A tryptophan set in a loop marks this site on the target, a DUF1905 domain-containing protein from the Parcubacteria group. The site also includes several phenylalanines, a threonine-bearing strand and a few lysines. The binder is a nanobody. All structures and effects on binding described here come from computer prediction, not from laboratory measurement.

Target sequence: MKSFEVKGKVWRYQGEGAWHFVYVPKDLSQRIKDATRNKKKVGFHFVKVKATIGKTSWNTTLFPTKDGPYLIAIKADVRHKENIAEGDAVKIDCKLL

Starting nanobody: QVQLVESGGGLVQAGGSLRLSCAASGFTFSFSNMGWYRQAPGKEREFVAAIITVTDYTYYADSVKGRFTISRDNAKNTVYLQMNSLKPEDTAVYYCAVRPYDEDTFEFTFYYWGQGTQVTVSS

The predicted pose of the binder on its target:
Amino acid sequence: MKSFEVKGKVWRYQGEGAWHFVYVPKDLSQRIKDATRNKKKVGFHFVKVKATIGKTSWNTTLFPTKDGPYLIAIKADVRHKENIAEGDAVKIDCKLL
Amino acid sequence: QVQLVESGGGLVQAGGSLRLSCAASGFTFSFSNMGWYRQAPGKEREFVAAIITVTDYTYYADSVKGRFTISRDNAKNTVYLQMNSLKPEDTAVYYCAVRPYDEDTFEFTFYYWGQGTQVTVSS
């Protein structure tokens, strides 16, 4: 696995800040975990991707969750450039880094 | 400026329990990778446990799984390490550590460290 596509609805984190996320589906998240497993016993290895929505790309880290799905954060300048708001359905093309 | 202040260390008999606290400031606590490392005399600092504060995702070194629990209170900007079934091998200085999330680069940064708190487990 070198790349993958995520389709999902943008939701707003209800805690501190105005973070916006899209869930990576559980089955896809497990495939990503399997493809990127860190076999060395040195801390936690974060999965990094180059994400693309429409014409805008950015580098980011996938956030793991307790229930298995990863989260992708969509930073404010990307949301502005692509006119993305809470509740919108988006397609995110990701390339593993 | 990042500040981490550990507390809750002390002397305890084997089989006992301690709860460490780490009060944090100078970064966005709710978006960080925080954790605990320990260093015994004559040994390298080793990973114990960590948490992604926004998602409450936790991970542990094999040597402490089932005995230690990391948690956080985002309202108090504090991370905890509940240590149960303590063994003499757990004796070390315990350091709180954080990798803050950099909102400009959209990545976790390098580690910042607290001063450490001594945990001594007697047999």

Numbering runs sequentially along each chain, not by an antibody scheme. Every edit is in the binder, and each variant is compared with the reference, the best design so far, which is initially the starting nanobody.

Does F31→W + F106→Y help or hurt?

Neither, by prediction, so the reference stays. In CDR1, F31 lies against the target's Y13, W19 and F21, while tryptophan keeps only W19. In CDR3, Y106 loses the target's W19 but makes a backbone hydrogen bond to its T60.

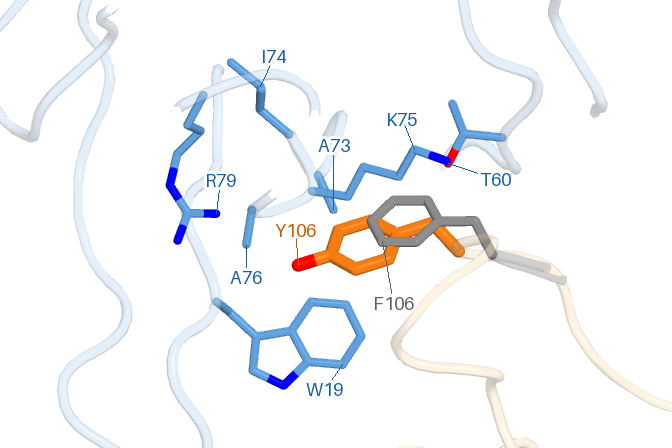
F106→Y near target W19, T60 and K75, with the old side chain gray, the new one orange and target residues blue. In every panel, a dashed line is a polar contact in that particular model; some don't hold up in repeat predictions, and the text doesn't count them.

Is the F31→M + E103→K variant a weaker or stronger partner for the target?

Apparently neither, in the model, and it is set aside. M31 trades the target's Y13 for F63. CDR3 position 103 rests against the target's W19 with either charge, which suggests that charge matters little there.

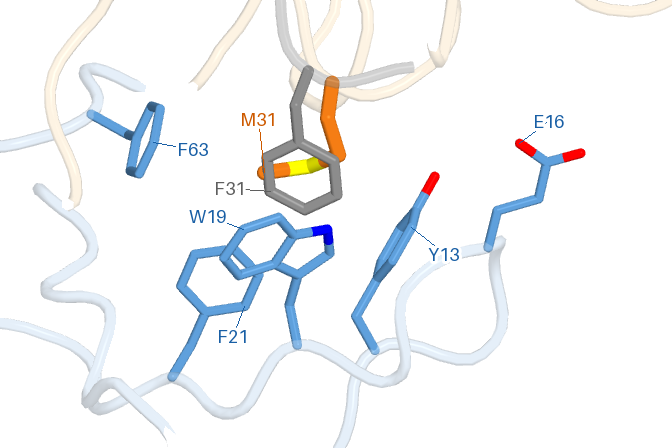
F31→M among target Y13, W19, F21 and F63.

What's the likely effect of F31→M + E103→P?

Likely no real change in predicted binding, so neither edit is kept. M31 meets the target's W19 and F63, and P103 still touches that tryptophan. With M31 present, proline and lysine fare alike at 103, so this position seems permissive.

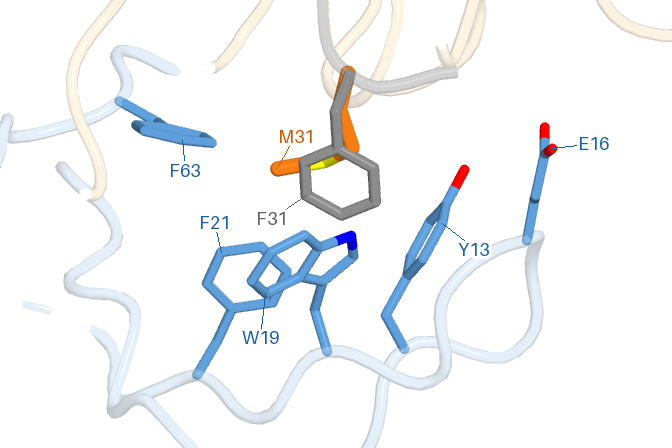
F31→M beside target W19 and F63, with Y13, E16 and F21 also drawn.

Does T28→A + I52→G help or hurt?

It hurts predicted binding and is dropped. The model cannot place this variant reliably, so its contacts are unknown. In the reference, CDR1's T28 only grazes the target's E16, whereas CDR2's I52 sits against the target's F46 and P64. Losing that hydrophobic side chain is a plausible cause.

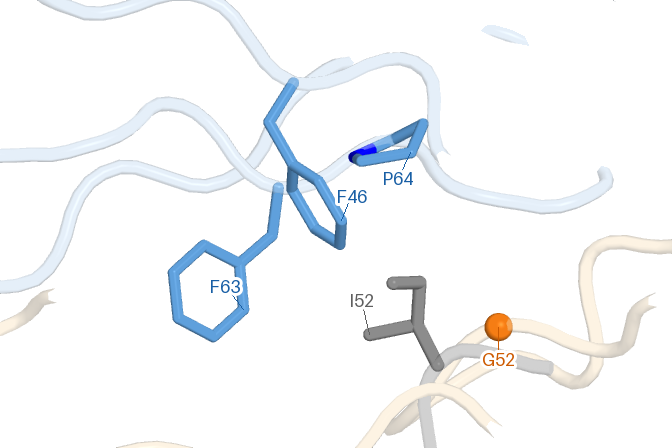
I52→G near target F46, F63 and P64.

Does Y57→V + Y101→L make a weaker or stronger partner?

Apparently neither, as computed, and the reference stands. In CDR2, V57 keeps the target's P64 and T65 and trades its F44 for K66, while the binder's I52 picks up F44. In CDR3, L101 retains the target's W19 and F63. Neither tyrosine ring appears essential.

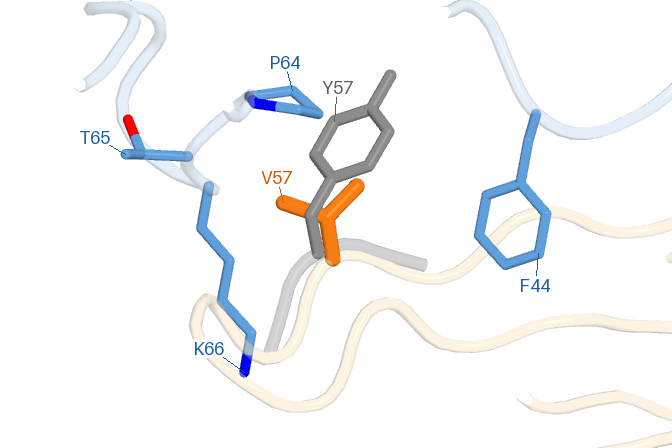
Y57→V beside target F44, P64, T65 and K66.

What's the likely effect of V54→T + Y57→R?

Likely a loss in modelled binding, so both edits are discarded. In the reference, CDR2's V54 touches the target's Y13 and F63, and Y57 covers the target's F44, P64 and T65. More polar replacements may suit these largely nonpolar surfaces poorly, but the variant's placement is too uncertain to check.

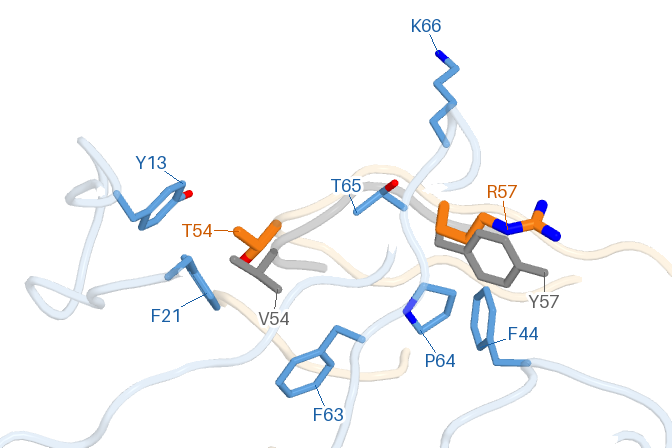
V54→T + Y57→R near target Y13, F44, F63 and P64.

Does N33→A + F106→T help or hurt?

It helps greatly in the prediction, and this variant becomes the reference. In CDR1, A33 keeps the target's F46 and adds its F44. T106 gives up phenylalanine's contacts with the target's W19, A73 and I74, but hydrogen-bonds to the target backbone at N59 and pairs backbone to backbone with T61. Smaller side chains may let the binder settle closer, though neither edit is tested alone.

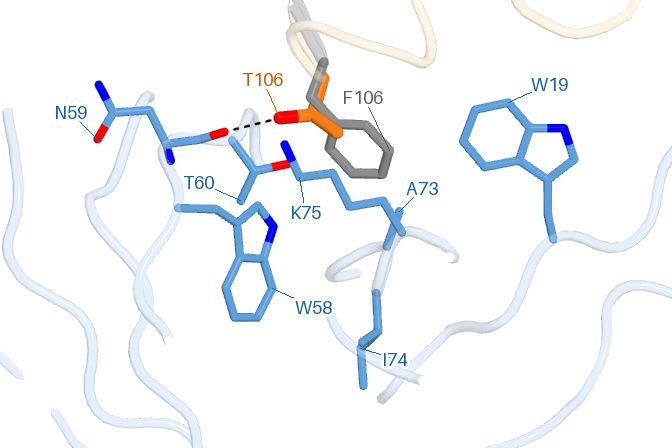
F106→T near target W19, N59, T60 and K75.

Is the S30→F + R99→M variant a weaker or stronger partner?

Weaker, it appears from the model, and it is not kept. In CDR1, F30 exchanges serine's hydrogen bond to the target's E16 for contact with Y13. In CDR3, M99 still touches the target's F44 and F46 but lacks arginine's hydrogen bond to the F44 backbone. The lost bonds may explain the decline.

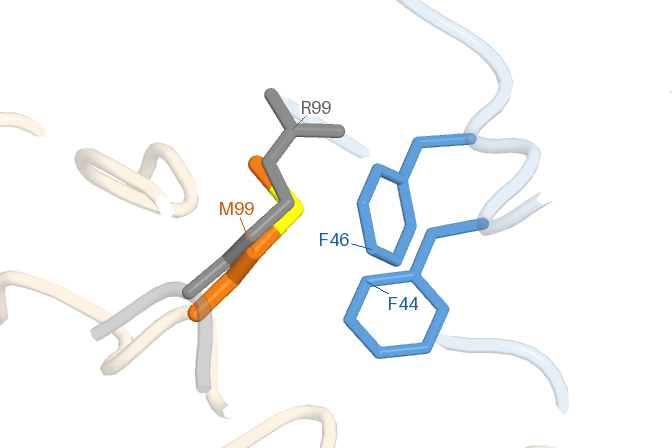
R99→M beside target F44 and F46.

What's the likely effect of F31→I + V54→L?

Likely a gain in predicted binding, and both edits join the reference. I31 keeps the target's W19 and swaps Y13 for F63. L54 holds the target's Y13 and F63 and also reaches F21. Together, these aliphatic side chains seem to fill the aromatic patch better.

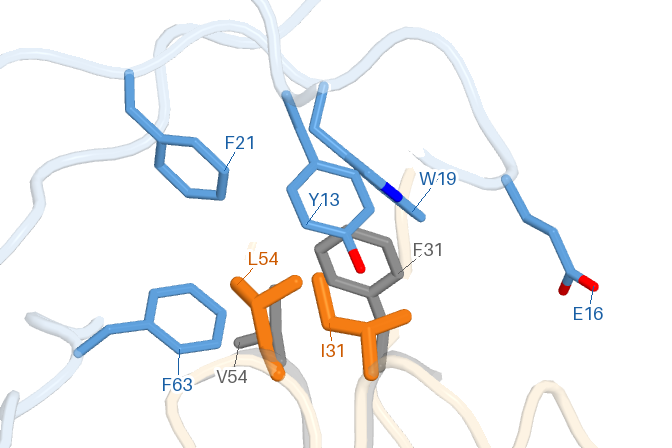
F31→I + V54→L among target Y13, W19, F21 and F63.

Does M34→Y + T106→Y help or hurt?

It hurts badly, as modelled, and the reference stays. CDR1 position 34 only brushes the target's F44 either way, but the binder's framework residues Y37 and F47 lose contact with that ring. Y106 reaches the target's W19 while losing the backbone pairing with T61 and threonine's side-chain bond to T60. A ring here may obstruct close pairing with the strand.

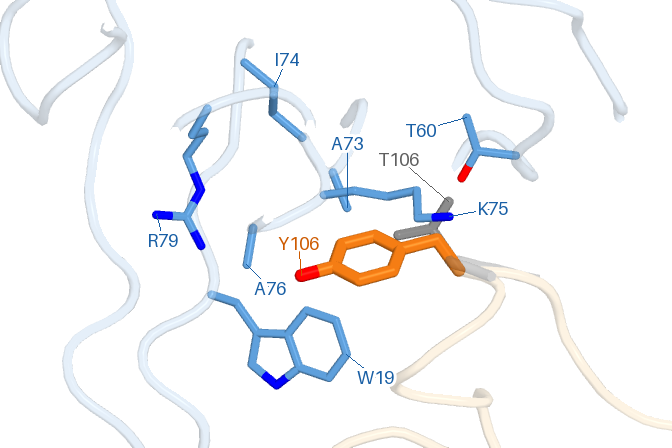
T106→Y near target W19, T60, A73 and K75.

Does S30→N + F108→W make a weaker or stronger partner?

Weaker, the prediction suggests, so it is set aside. Position 30 shifts its faint contact from the target's E16 to Y13. In CDR3, W108 keeps the target's F46, T61 and F63 and adds a hydrogen bond to T61. However, the binder's Y37 and Y59 lose hydrogen bonds to the target backbone at F44 and H45, which may outweigh that addition.

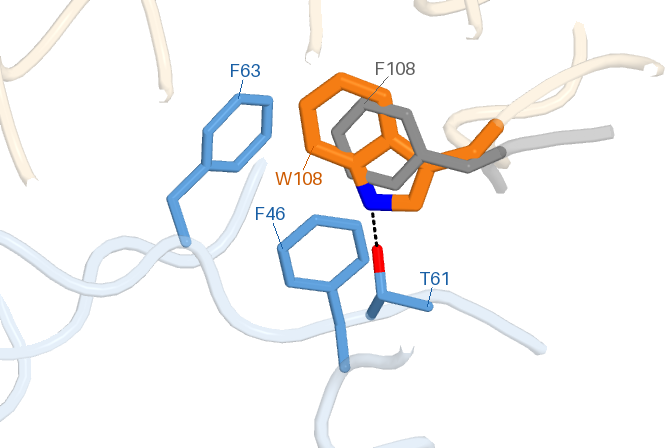
F108→W beside target F46, T61 and F63.

What's the likely effect of A50→N + E107→Q?

Likely a large gain in computed binding, making this the new reference. In CDR2, N50 touches the target's G43 as well as F44. In CDR3, Q107 gives up a salt bridge with the target's K48, stays against T60 and hydrogen-bonds to T61. A neutral amide may suit this strand better than a charge, although the gain belongs to the pair.

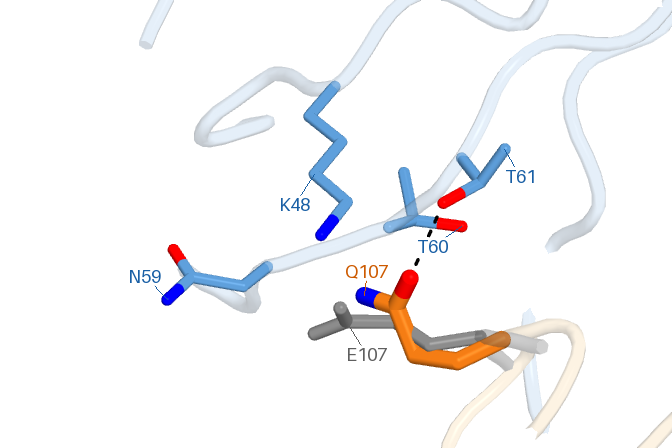
E107→Q near target K48, N59, T60 and T61.

Does I31→E + Y111→L help or hurt?

It hurts predicted binding severely and is dropped. E31 stays against the target's W19 and even hydrogen-bonds to it, while CDR3's L111 keeps the target's F44. Elsewhere, the binder's I52 loses the target's F44 and F63. Placing a carboxylate among aromatic rings may cost more than the new bond returns.

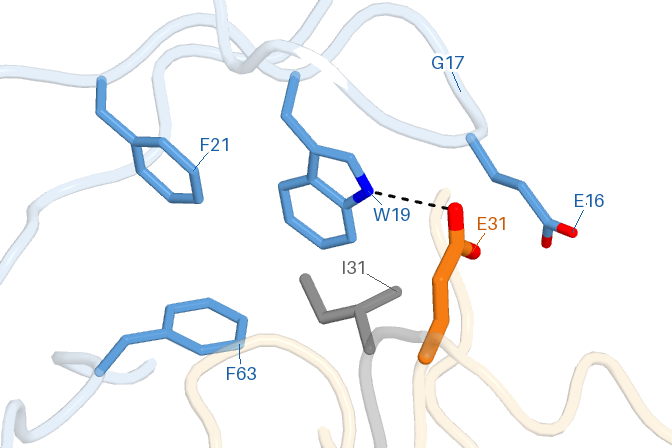
I31→E near target E16, W19, F21 and F63.

Is the A33→K + I52→E variant a weaker or stronger partner?

Much weaker, it appears from the prediction, and the reference holds. K33 keeps the target's F44 and F46 and bonds to its H45 backbone. E52 retains the target's P64 but loses F44 and F63. Both edits bring charge to a nonpolar surface, where shedding water is probably costly.

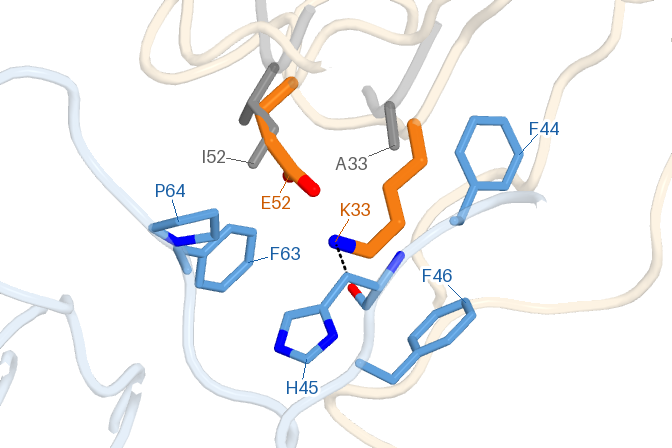
A33→K + I52→E among target F44, H45, F46, F63 and P64.

What's the likely effect of A33→N + L54→V?

Likely a large loss in modelled binding, so these returns to the starting residues are not kept. N33 loses the target's F44, and V54 loses the target's F21. Both contacts appear in earlier improvements, which supports their value without separating their contributions.

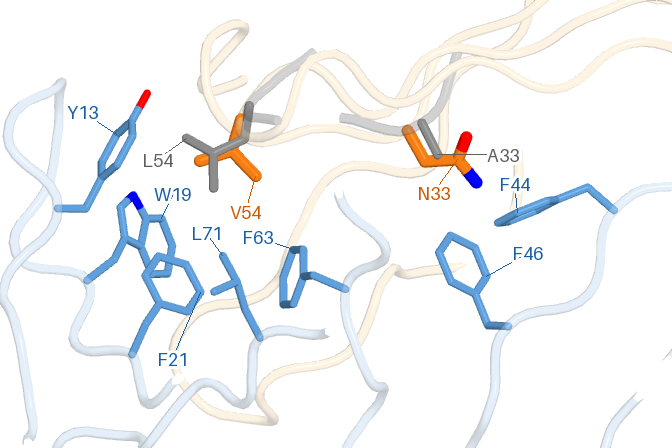
A33→N + L54→V near target Y13, F21, F44, F46 and F63.

Does T55→Y + Q107→N help or hurt?

It hurts a great deal in the model, and neither edit is kept. In CDR2, Y55 holds the target's T65 but loses F63 and threonine's hydrogen bond to the P64 backbone. N107 adds bonds to the target backbone at N59 and T61, yet the binder's A33 loses the target's F44 and F46. The pair may shift the binder away from those rings.

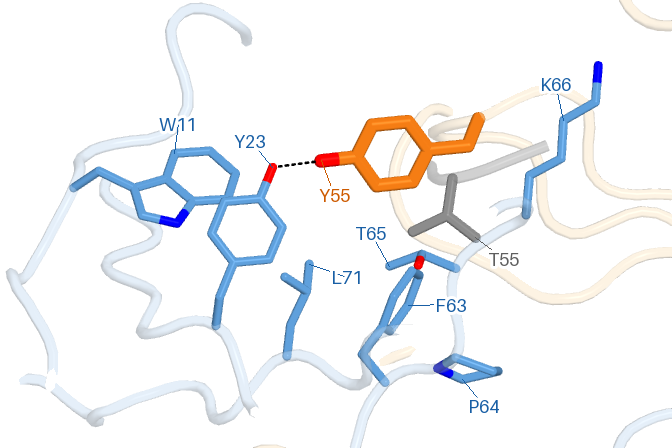
T55→Y beside target F63, P64, T65 and K66.

Which design comes out best?

It carries F31→I + N33→A + A50→N + V54→L + F106→T + E107→Q. It is predicted to bind far better than the starting nanobody, and its interface is modelled with confidence.

Final sequence: QVQLVESGGGLVQAGGSLRLSCAASGFTFSISAMGWYRQAPGKEREFVANIITLTDYTYYADSVKGRFTISRDNAKNTVYLQMNSLKPEDTAVYYCAVRPYDEDTTQFTFYYWGQGTQVTVSS

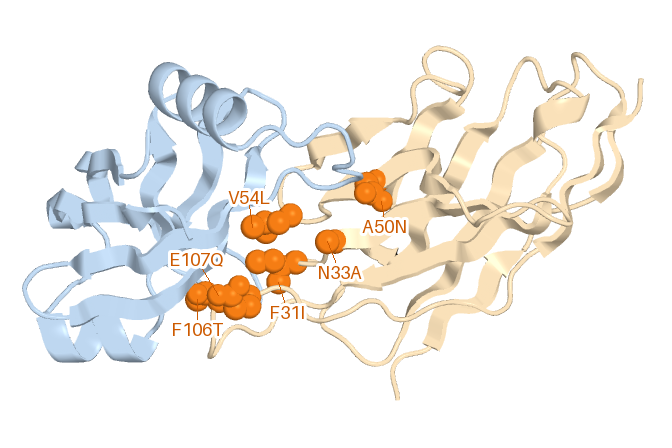
The final complex, with the target pale blue, the binder pale orange and side chains that differ from the start as orange spheres.

What does this target want from a binder?

Because the edits come in pairs, preferences at single positions are inferences. The predictions favor aliphatic side chains at binder positions 31, 52 and 54, against the target's Y13, W19, F21, F44 and F63. They favor a small alanine at 33, against the target's F44 and F46, with asparagine at 50 nearby. Along the target's T60 and T61, they favor hydrogen bonding from threonine at 106 and glutamine at 107.

They also favor keeping the binder's S30, R99 and F108, along with T55 for its backbone hydrogen bond, while 103 looks tolerant. They disfavor charge at 31, 33, 52 or 57, glycine at 52, and large rings at 55 or 106. An added hydrogen bond is not enough by itself, since several variants gain one and are still predicted to bind less well.